# Nanobody mutations at an arsenate reductase interface

The target was arsenate reductase from Nonomuraea.

Target sequence: MEIWINPACSKCRSALSVLDAEAAEYTVRRYLDDPPDEAEIREVLTRLGLEPWDIARTGEARAAELGMDAWPRDAQTRDRWICALAEHPILIQRPIITADDGSAVIGRSEEAVRDALSRPSPGDAGA

Starting nanobody: EVQLVESGGGVVQPGGSLRLSCVASRIISSLDGMAWYRQTPGNQRDWLATILSFDIALYADSVKGRFTVSRDNAKNTVYLQMNSLRPEDTALYYCRDSSRNYWGQGTLVTVSS

Folding the sequences together gives this model.
């Protein structure tokens, strides 16, 4: 399990408190210091089952500077959104938790964090 | 190869203070996510605190305001400063590396009058 955090974000701290209370095994990624590239963003979107505009923090000043509110949310603009997230990691919604089964969640509630903990390992499903 | 070694436990009166140390092996390249737990006999380990970055830490409600985590990167050491100790703080105290699920051996803290 890996968790993408901004330590200053209260939702990230809340998610970590839940993981620590359960003594979960996880690695911390400080994604503003070690930003994902476009390939990693595509991978995490696949694990989330989401599109780039679903994880974009359009309320950020950088999003306003880019005019992201006016961007279409379709197949033709998808790569533009991914490029913006890679260039400006502050735009990425956090925390992101990659579960052991190869899925991911946006861990902004205790329920979402505990859902990630309850997911089976890749070998559990009949290996 | 990878070791976490706690020290600084002992006997202290209620209201007293102790500082615990956890020395981590050099294989642990970052102290971020290092945590303190405690355990009484017959119970699960209770999470107390996690050092998230140099100046940001997380605390369980039961110890907030009394316990402080800190670190010295040069010594590869995490500290737990425990103030205003109470008899219910009597426990075996562990440090943990959450990323590798490494636990130390524990250091005993006894708070008694």
């Amino acid at each position: 399990m890996e968790i993408w955090i901004n330590p200053a974000c209260s939702k990230c701290r809340s998610a970590l408190s839940v993981l620590d209370a359960e003594a979960a095994e996880y690695t911390v990624r400080r994604y503003l210091d070690d930003p994902p590239d476009e390939a990693e963003i595509r991978e995490v979107l696949t694990r989330l089952g989401l599109e780039p505009w679903d994880i974009a923090r359009t309320g950020e000043a950088r999003a306003a500077e880019l005019g992201m509110d006016a961007w279409p949310r379709d197949a033709q603009t998808r790569d533009r959104w991914i490029c913006a997230l890679a260039e400006h990691p502050i735009l990425i919604q956090r925390p992101i938790i990659t579960a052991d089964d190869g899925s991911a969640v946006i861990g902004r509630s205790e329920e979402a964090v505990r859902d990630a903990l309850s997911r089976p390992s890749p070998g559990d499903a009949g290996a | 190869e990878v070791q976490l070694v706690e020290s600084g436990g002992g006997v202290v009166q209620p209201g007293g203070s102790l500082r615990l140390s956890c020395v981590a092996s050099r294989i642990i390249s970052s102290l971020d996510g290092m945590a303190w737990y405690r355990q009484t006999p017959g119970n699960q380990r209770d999470w107390l605190a996690t050092i998230l970055s140099f100046d940001i830490a997380l605390y369980a409600d039961s110890v907030k305001g009394r316990f402080t985590v800190s670190r010295d990167n040069a010594k590869n050491t995490v500290y737990l400063q425990m103030n205003s100790l109470r008899p219910e703080d009597t426990a075996l105290y562990y440090c943990r590396d959450s990323s590798r699920n490494y636990w130390g051996q524990g250091t005993l803290v006894t708070v008694s009058s």

Nothing was measured in a lab: every structure and every effect described here was a computational prediction.

## The CDR2 and CDR3 contacts

Round 1 introduced F54G/L58I into the nanobody's CDR2 (numbering is sequential along each chain). Phe54 had no lasting contact with the target, while Leu58 rested against Arg13 and Leu16 on a target helix. Judged against the starting sequence, the variant's predicted hold was firmer, and it became the parent sequence. Ile58 kept the same partners, Gly54 grazed the target's Arg30, and binder Leu52 eased away from target Ile5. Glycine may have relaxed the loop, but neither mutation could be credited alone.

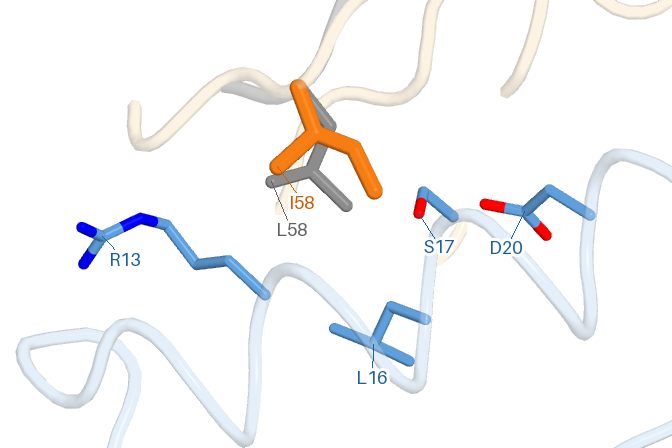
L58I, with the old side chain in gray, the new one in orange, and target residues Arg13, Leu16, Ser17 and Asp20 in blue. Each close-up shows one of several predicted models, with close polar atoms joined by dashes; a bond that most other predictions lack is treated as absent in the text.

Round 2 tried R96V/R100K in CDR3. Arg96 hydrogen-bonded to the backbone of Ala23 and Ala24 in a target loop and lay against Ala23; Arg100 only brushed target Glu25. Computed against the parent sequence, the outcome was strongly negative for binding, and the pair was dropped. The variant could not be placed reliably on the target. Valine lacks arginine's reach and side-chain hydrogen-bond donors, which made it a likelier cause than the conservative lysine.

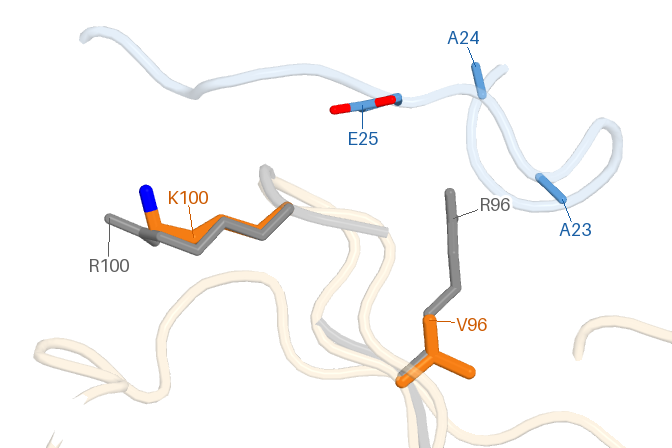
R96V/R100K overlaid on the parent's pose, beside target Ala23, Ala24 and Glu25.

Round 3 combined I56A/S98M. Ile56 leaned on the target's Pro7, while Ser98 sat against target Tyr26 and shared a backbone-to-backbone hydrogen bond with it. Predicted affinity worsened sharply, so the parent sequence stayed. No trustworthy binding geometry emerged. Alanine may have left the proline uncovered, or methionine may have crowded the close approach of the backbones.

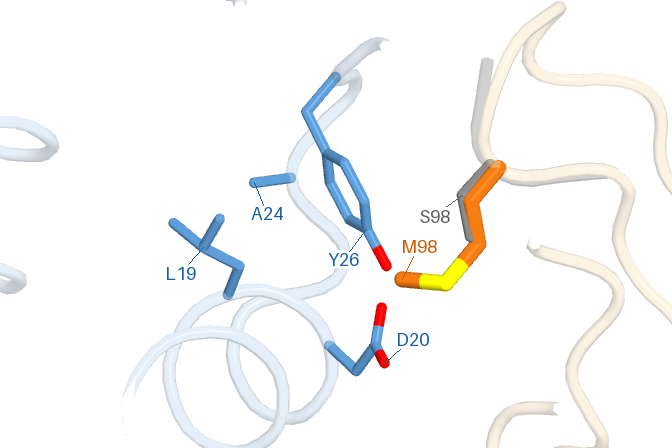
S98M overlaid on the parent's pose, among target Leu19, Asp20, Ala24 and Tyr26.

Round 4 made S53D/R96L. Ser53 hydrogen-bonded to target Arg30 through both backbone and side chain, and Arg96 held the target loop at Ala23 and Ala24. Next to the parent sequence, the variant was predicted to bind far worse and was discarded. Its position on the target was uncertain. Aspartate might seem a natural partner for Arg30, but any benefit could have been swamped by leucine's inability to replace the bonds to the loop.

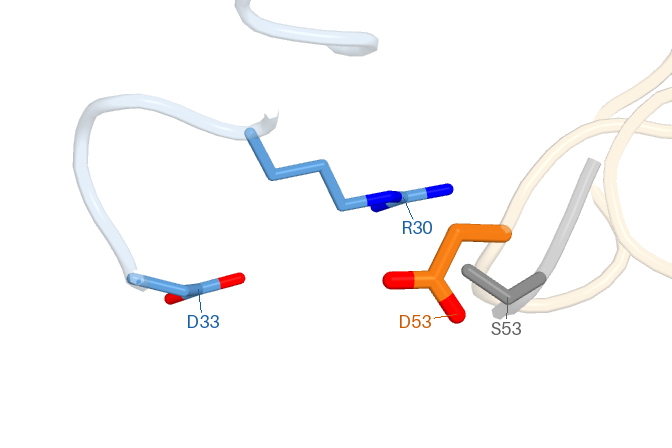
S53D overlaid on the parent's pose, near target Arg30 and Asp33.

Round 5 tested I56L/S99T. Ile56 covered target Pro7, and Ser99 lightly touched target Glu25, Tyr26 and Thr27. The variant showed a large loss in modelled affinity and was not kept. Leu56 still met Pro7 and Thr99 bonded to the backbone of Tyr26, but binder Ser98 lost its own backbone bond to that tyrosine. Disturbed pairing with the target strand may explain why such conservative mutations cost so much.

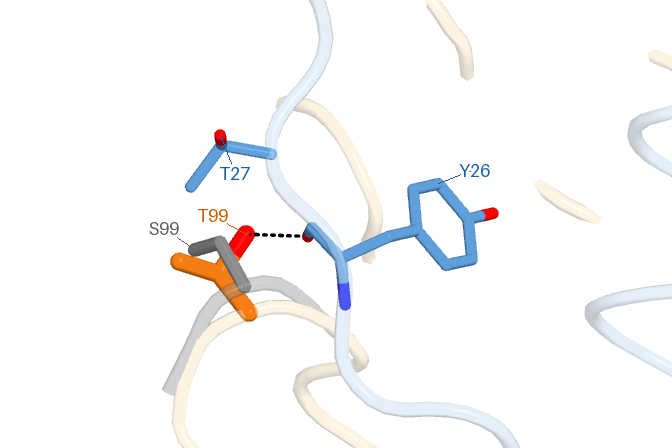
S99T beside target Tyr26 and Thr27.

## Along the target strand at Tyr26 and Val28

Round 6 brought S29Y/G33V into CDR1. Ser29 had no consistent target partner, and Gly33 just reached target Tyr26. Under these mutations, predicted binding was better, and both entered the parent sequence. Val33 nestled against the target's Tyr26 and Val28, while Tyr29 found no steady contact. Elsewhere, binder Ala57 gained a backbone hydrogen bond to target Arg13, and binder Ser98 stopped packing against Tyr26. Valine plausibly filled a gap over the hydrophobic side chains of the strand, although it was not tested alone.

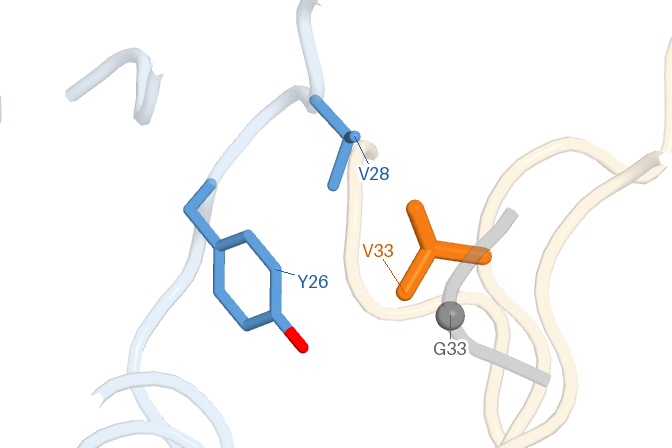
G33V beside target Tyr26 and Val28.

Round 7 applied L52I/S53T. Leu52 skimmed the target's Ile5, Leu16, Val28 and Arg30, and Ser53 hydrogen-bonded to Arg30. Judged against the parent sequence, the predicted hold was neither appreciably firmer nor looser, so the parent stood. Ile52 settled onto Val28, while Thr53 kept only the backbone bond to Arg30. Closer packing may have offset the missing side-chain bond.

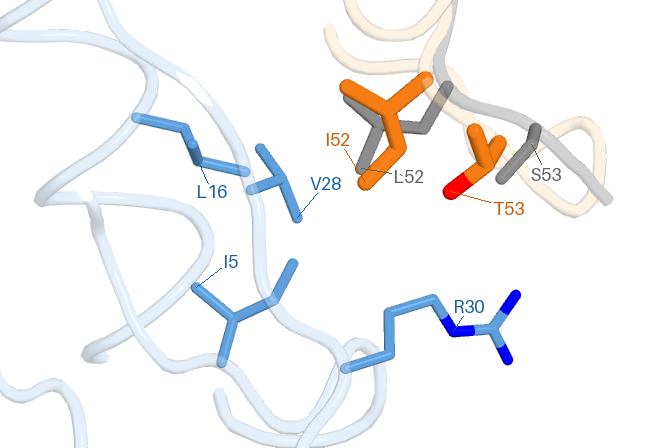
L52I/S53T with target Ile5, Leu16, Val28 and Arg30.

Round 8 paired I58A/S98Q. Ile58 lay across target Arg13 and Leu16, and Ser98 made its backbone bond with target Tyr26. The computed outcome was heavily negative for binding, and both mutations were set aside. Gln98 kept that bond, packed against Tyr26 and hydrogen-bonded to target Asp20, while binder Leu52 gained contact with Leu16. Ala58, however, merely grazed target Ser17, and binder Ala57 lost its bond to Arg13. The added contacts apparently could not repay the loss of isoleucine on the helix.

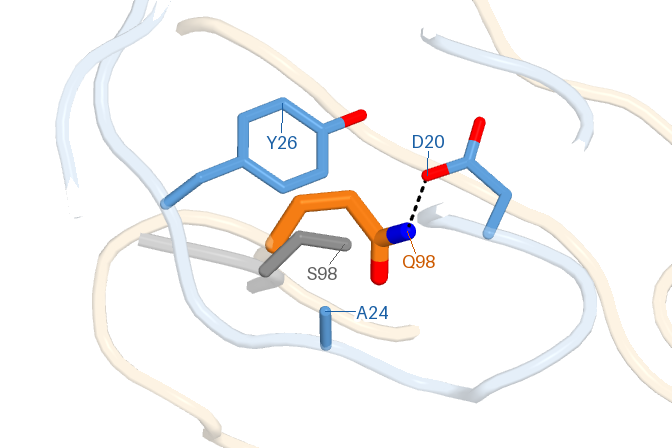
S98Q with target Asp20, Ala24 and Tyr26.

Round 9 introduced V33I/R96H. Val33 rested on target Tyr26 and Val28, and Arg96 bonded to the backbone of target Ala23 and Ala24. Expected affinity worsened greatly, leaving the parent sequence unchanged. No dependable complex was predicted. Histidine can donate hydrogen bonds but was probably too short to stand in for arginine; the larger Ile33 may also have crowded the strand.

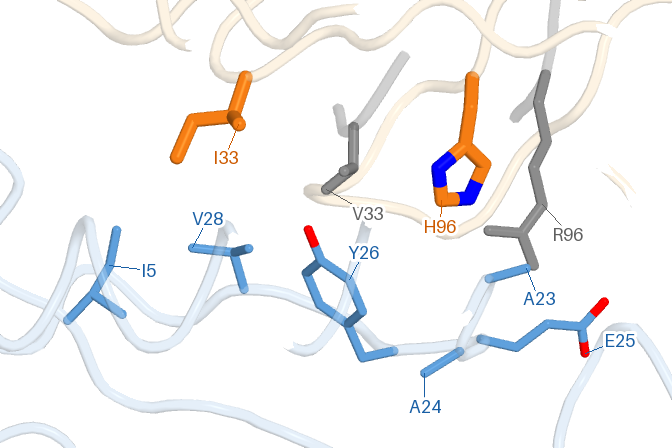
V33I/R96H with target Ile5, Ala23, Ala24, Glu25, Tyr26 and Val28.

## CDR2 between the target's Arg13 and Arg30

Round 10 made L52I/S53G. Leu52 still only skimmed target Ile5, Leu16, Val28 and Arg30, and Ser53 was bonded to Arg30. Next to the parent sequence, this variant was predicted to bind better, and it became the new parent. Ile52 packed against Leu16 and bonded to Arg30 through its backbone, while Gly53 hardly touched that arginine. Binder Asp55 gained a salt bridge with Arg30, binder Leu31 packed against it too, and binder Trp47 reached target Ala21, although binder Ala57 lost its bond to target Arg13.

Round 7 had tested Ile52 on the same parent, so the difference lay in glycine rather than threonine at position 53. Removing that side chain probably let neighboring residues gather around Arg30.

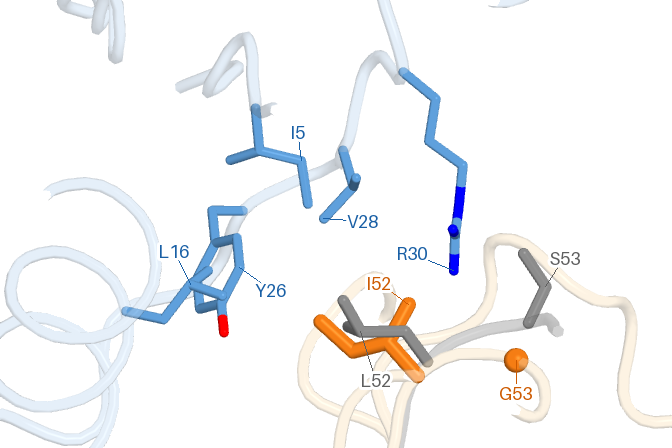
L52I/S53G with target Ile5, Leu16, Tyr26, Val28 and Arg30.

Round 11 tried I58D/R96M, replacing the isoleucine on target Arg13 and Leu16 and the arginine on target Ala23 and Ala24. The result was a large loss in predicted affinity, and the variant was rejected. It had no convincing placement on the target. Aspartate would put a charge beside hydrophobic Leu16, and methionine offers length without arginine's hydrogen-bond donors, so either could have been responsible.

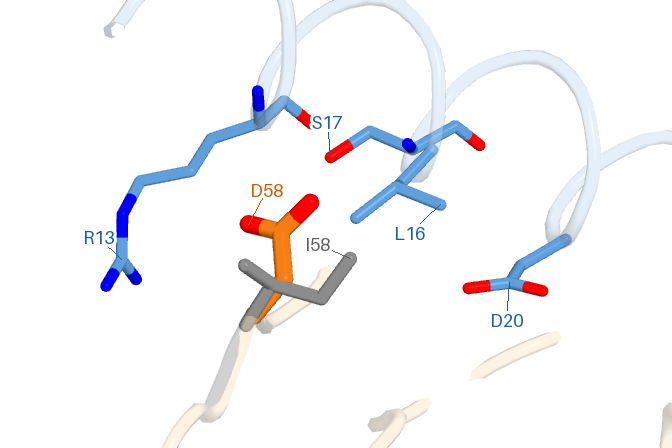
I58D overlaid on the parent's pose, facing target Arg13, Leu16, Ser17 and Asp20.

Round 12 tested V33S/A57Q. In this parent, Val33 lay against target Tyr26 and Ala57 brushed target Arg13. Under these mutations, modelled binding was essentially unaffected, and they were not carried forward. Ser33 kept the packing on Tyr26 and added a hydrogen bond, while Gln57 bonded to Arg13 through its backbone. Binder Ile52, Ile58 and Ser98 gained packing against target Val28, Ser17 and Tyr26, respectively. The extra contacts brought no clear gain, perhaps because new hydrogen bonds largely replace bonds to water.

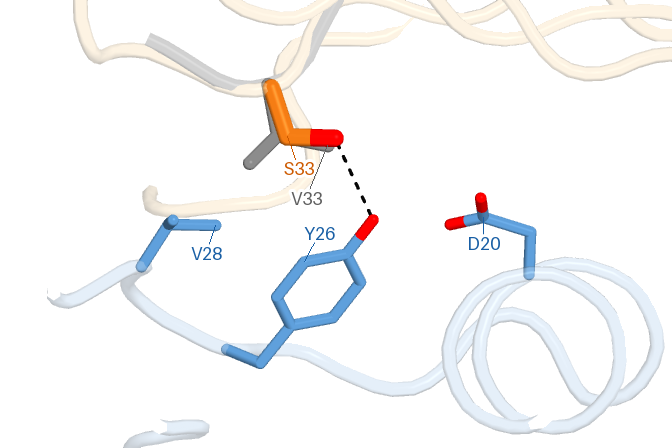
V33S near target Asp20, Tyr26 and Val28.

Round 13 combined G53S/D55Q. Gly53 grazed target Arg30, while Asp55 formed the salt bridge with it and a backbone bond to target Arg13. Judged against the parent sequence, the predicted hold was looser, and the parent was retained. Ser53 made a backbone bond to Arg30, but Gln55 had no stable partner. Binder Leu31 and Trp47 lost their packing on target Arg30 and Ala21, though binder Val33 regained target Val28. Much of the arrangement from round 10 had come undone, suggesting that glycine and a negative charge worked together here.

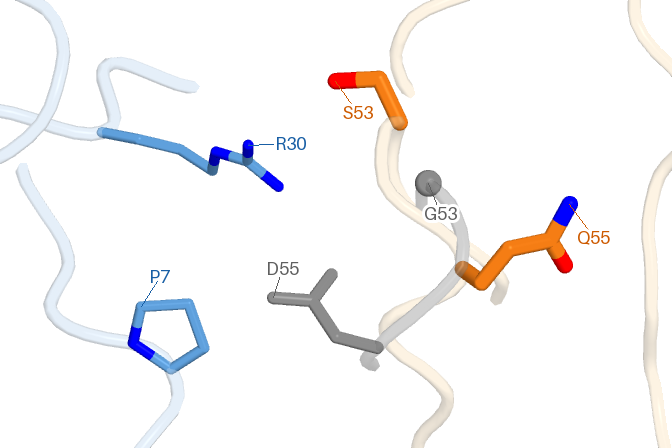
G53S/D55Q near target Pro7 and Arg30.

## The helix face and the CDR3 edge

Round 14 introduced I58F/S98Y. Ile58 contacted target Arg13 and Leu16, and Ser98 paired with the backbone of target Tyr26. Computed against the parent sequence, the outcome was strongly negative for binding, and the pair was dropped. With no reliable complex to inspect, the reason remained a guess: one or both aromatic rings may have been too bulky.

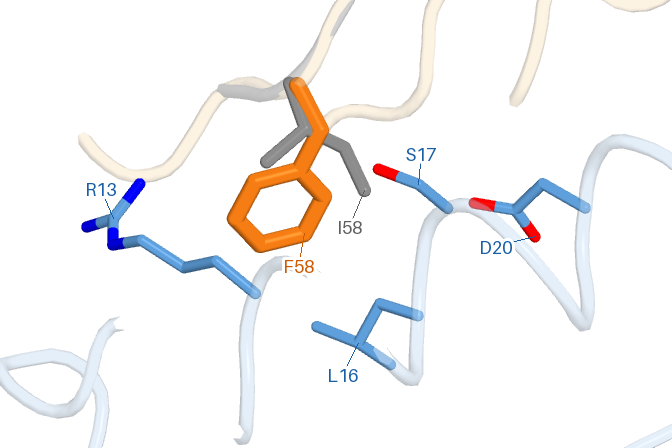
I58F overlaid on the parent's pose, beside target Arg13, Leu16, Ser17 and Asp20.

Round 15 applied I58L/S99T. Ile58 sat on target Arg13 and Leu16, and Ser99 now hydrogen-bonded to the backbone of target Tyr26. Predicted affinity was roughly maintained, and the parent sequence stayed. Both new residues preserved those contacts, and binder Ala57 regained its backbone bond to Arg13. Leucine and isoleucine thus seemed interchangeable here. The tolerance of Thr99 also cast suspicion on I56L in round 5, although the parents differed.

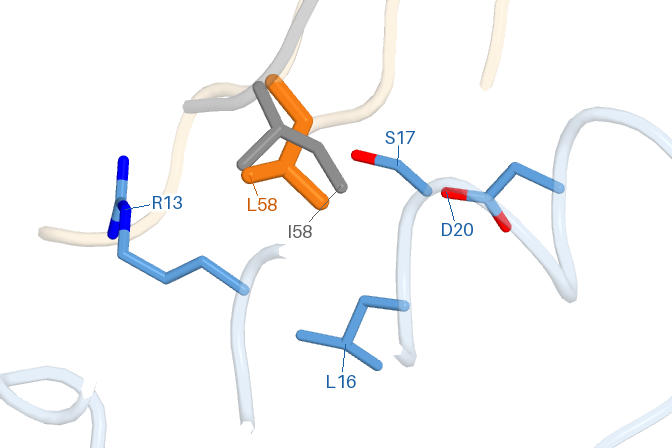
I58L facing target Arg13, Leu16, Ser17 and Asp20.

Round 16 made R96N/S99N. Both old residues bonded to the target's backbone, Arg96 at Ala23 and Ala24 and Ser99 at Tyr26. Next to the parent sequence, the variant was expected to bind far worse and was discarded. Asn96 made no lasting contact, and Asn99 only skirted target Glu25, Tyr26 and Thr27. Packing also shifted elsewhere, with binder Val33 trading Tyr26 for target Val28 and binder Thr50 no longer packing against target Asp20. The loss of CDR3 hydrogen bonds was the likeliest cause.

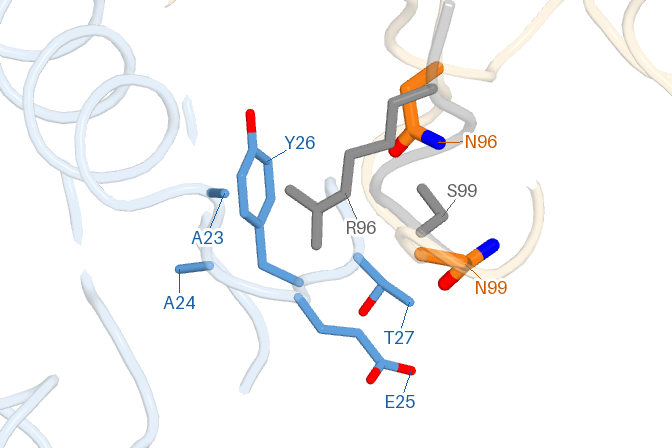
R96N/S99N along the target segment from Ala23 to Thr27.

Round 17 tested S30A/I58V. Binder Ser30 lightly touched target Arg30, and Ile58 spanned target Arg13 and Leu16. The variant showed a large loss in computed affinity and was not kept. Ala30 had no steady partner, and Val58 packed against Arg13 but not Leu16. The binder's Asp55 salt bridge vanished, as did the bonds from its Ser98 and Ser99 to target Tyr26, although Ser98 gained packing there. The shorter valine may have shifted the whole nanobody, but a contribution from Ala30 could not be excluded.

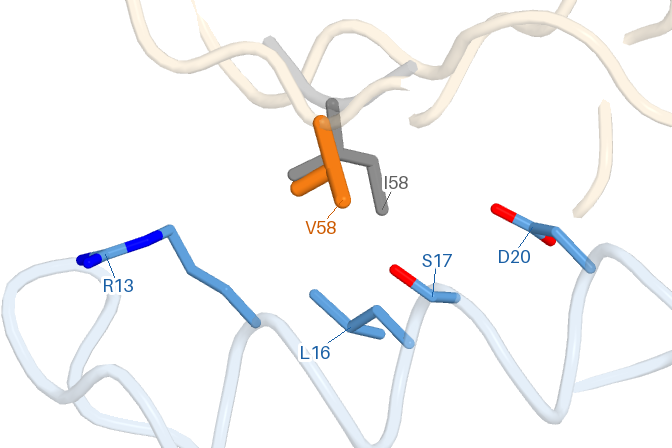
I58V with target Arg13, Leu16, Ser17 and Asp20.

## The whole interface

The best design came from round 10 and carried S29Y/G33V/L52I/S53G/F54G/L58I. It was predicted to bind far better than the starting nanobody, with a confidently modelled interface.

Final sequence: EVQLVESGGGVVQPGGSLRLSCVASRIIYSLDVMAWYRQTPGNQRDWLATIIGGDIAIYADSVKGRFTVSRDNAKNTVYLQMNSLRPEDTALYYCRDSSRNYWGQGTLVTVSS

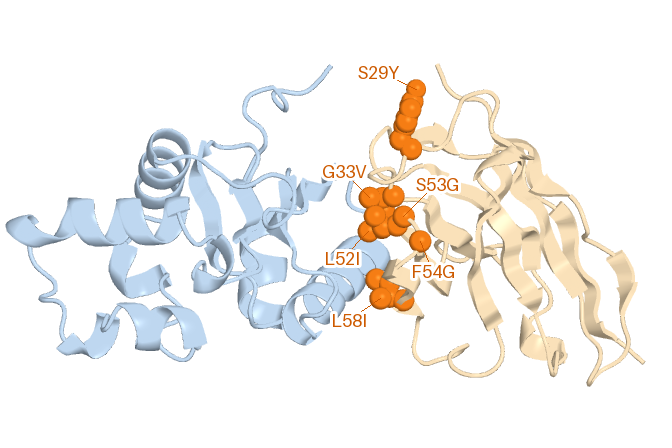
The final complex, with the target in pale blue, the nanobody in pale orange, and side chains that differ from the start as orange spheres.

The predictions favored a binder that spanned the target's helix, loop and strand. On the helix, they favored isoleucine or leucine at binder position 58, covering target Arg13 and Leu16. Binder Tyr37, Trp47 and Thr50 surrounded target Asp20 but were never varied. At the loop and strand, they favored binder Arg96 reaching the backbone of target Ala23 and Ala24, a small Ser98 pairing with target Tyr26, and serine or threonine at position 99. A compact valine or serine at binder position 33 also suited Tyr26. Around target Arg30, the preferred binder combination was a hydrophobic Ile52, a flexible Gly53 and a negatively charged Asp55, with Ile56 covering target Pro7.

The predictions disfavored every variant that replaced Arg96 or Ile56, enlarged Ser98, or made position 58 smaller, charged or aromatic. Because mutations came in pairs, these were recurring patterns rather than isolated effects. Overall, they favored preserving the helix packing and the bonds to the target's backbone over simply adding contacts.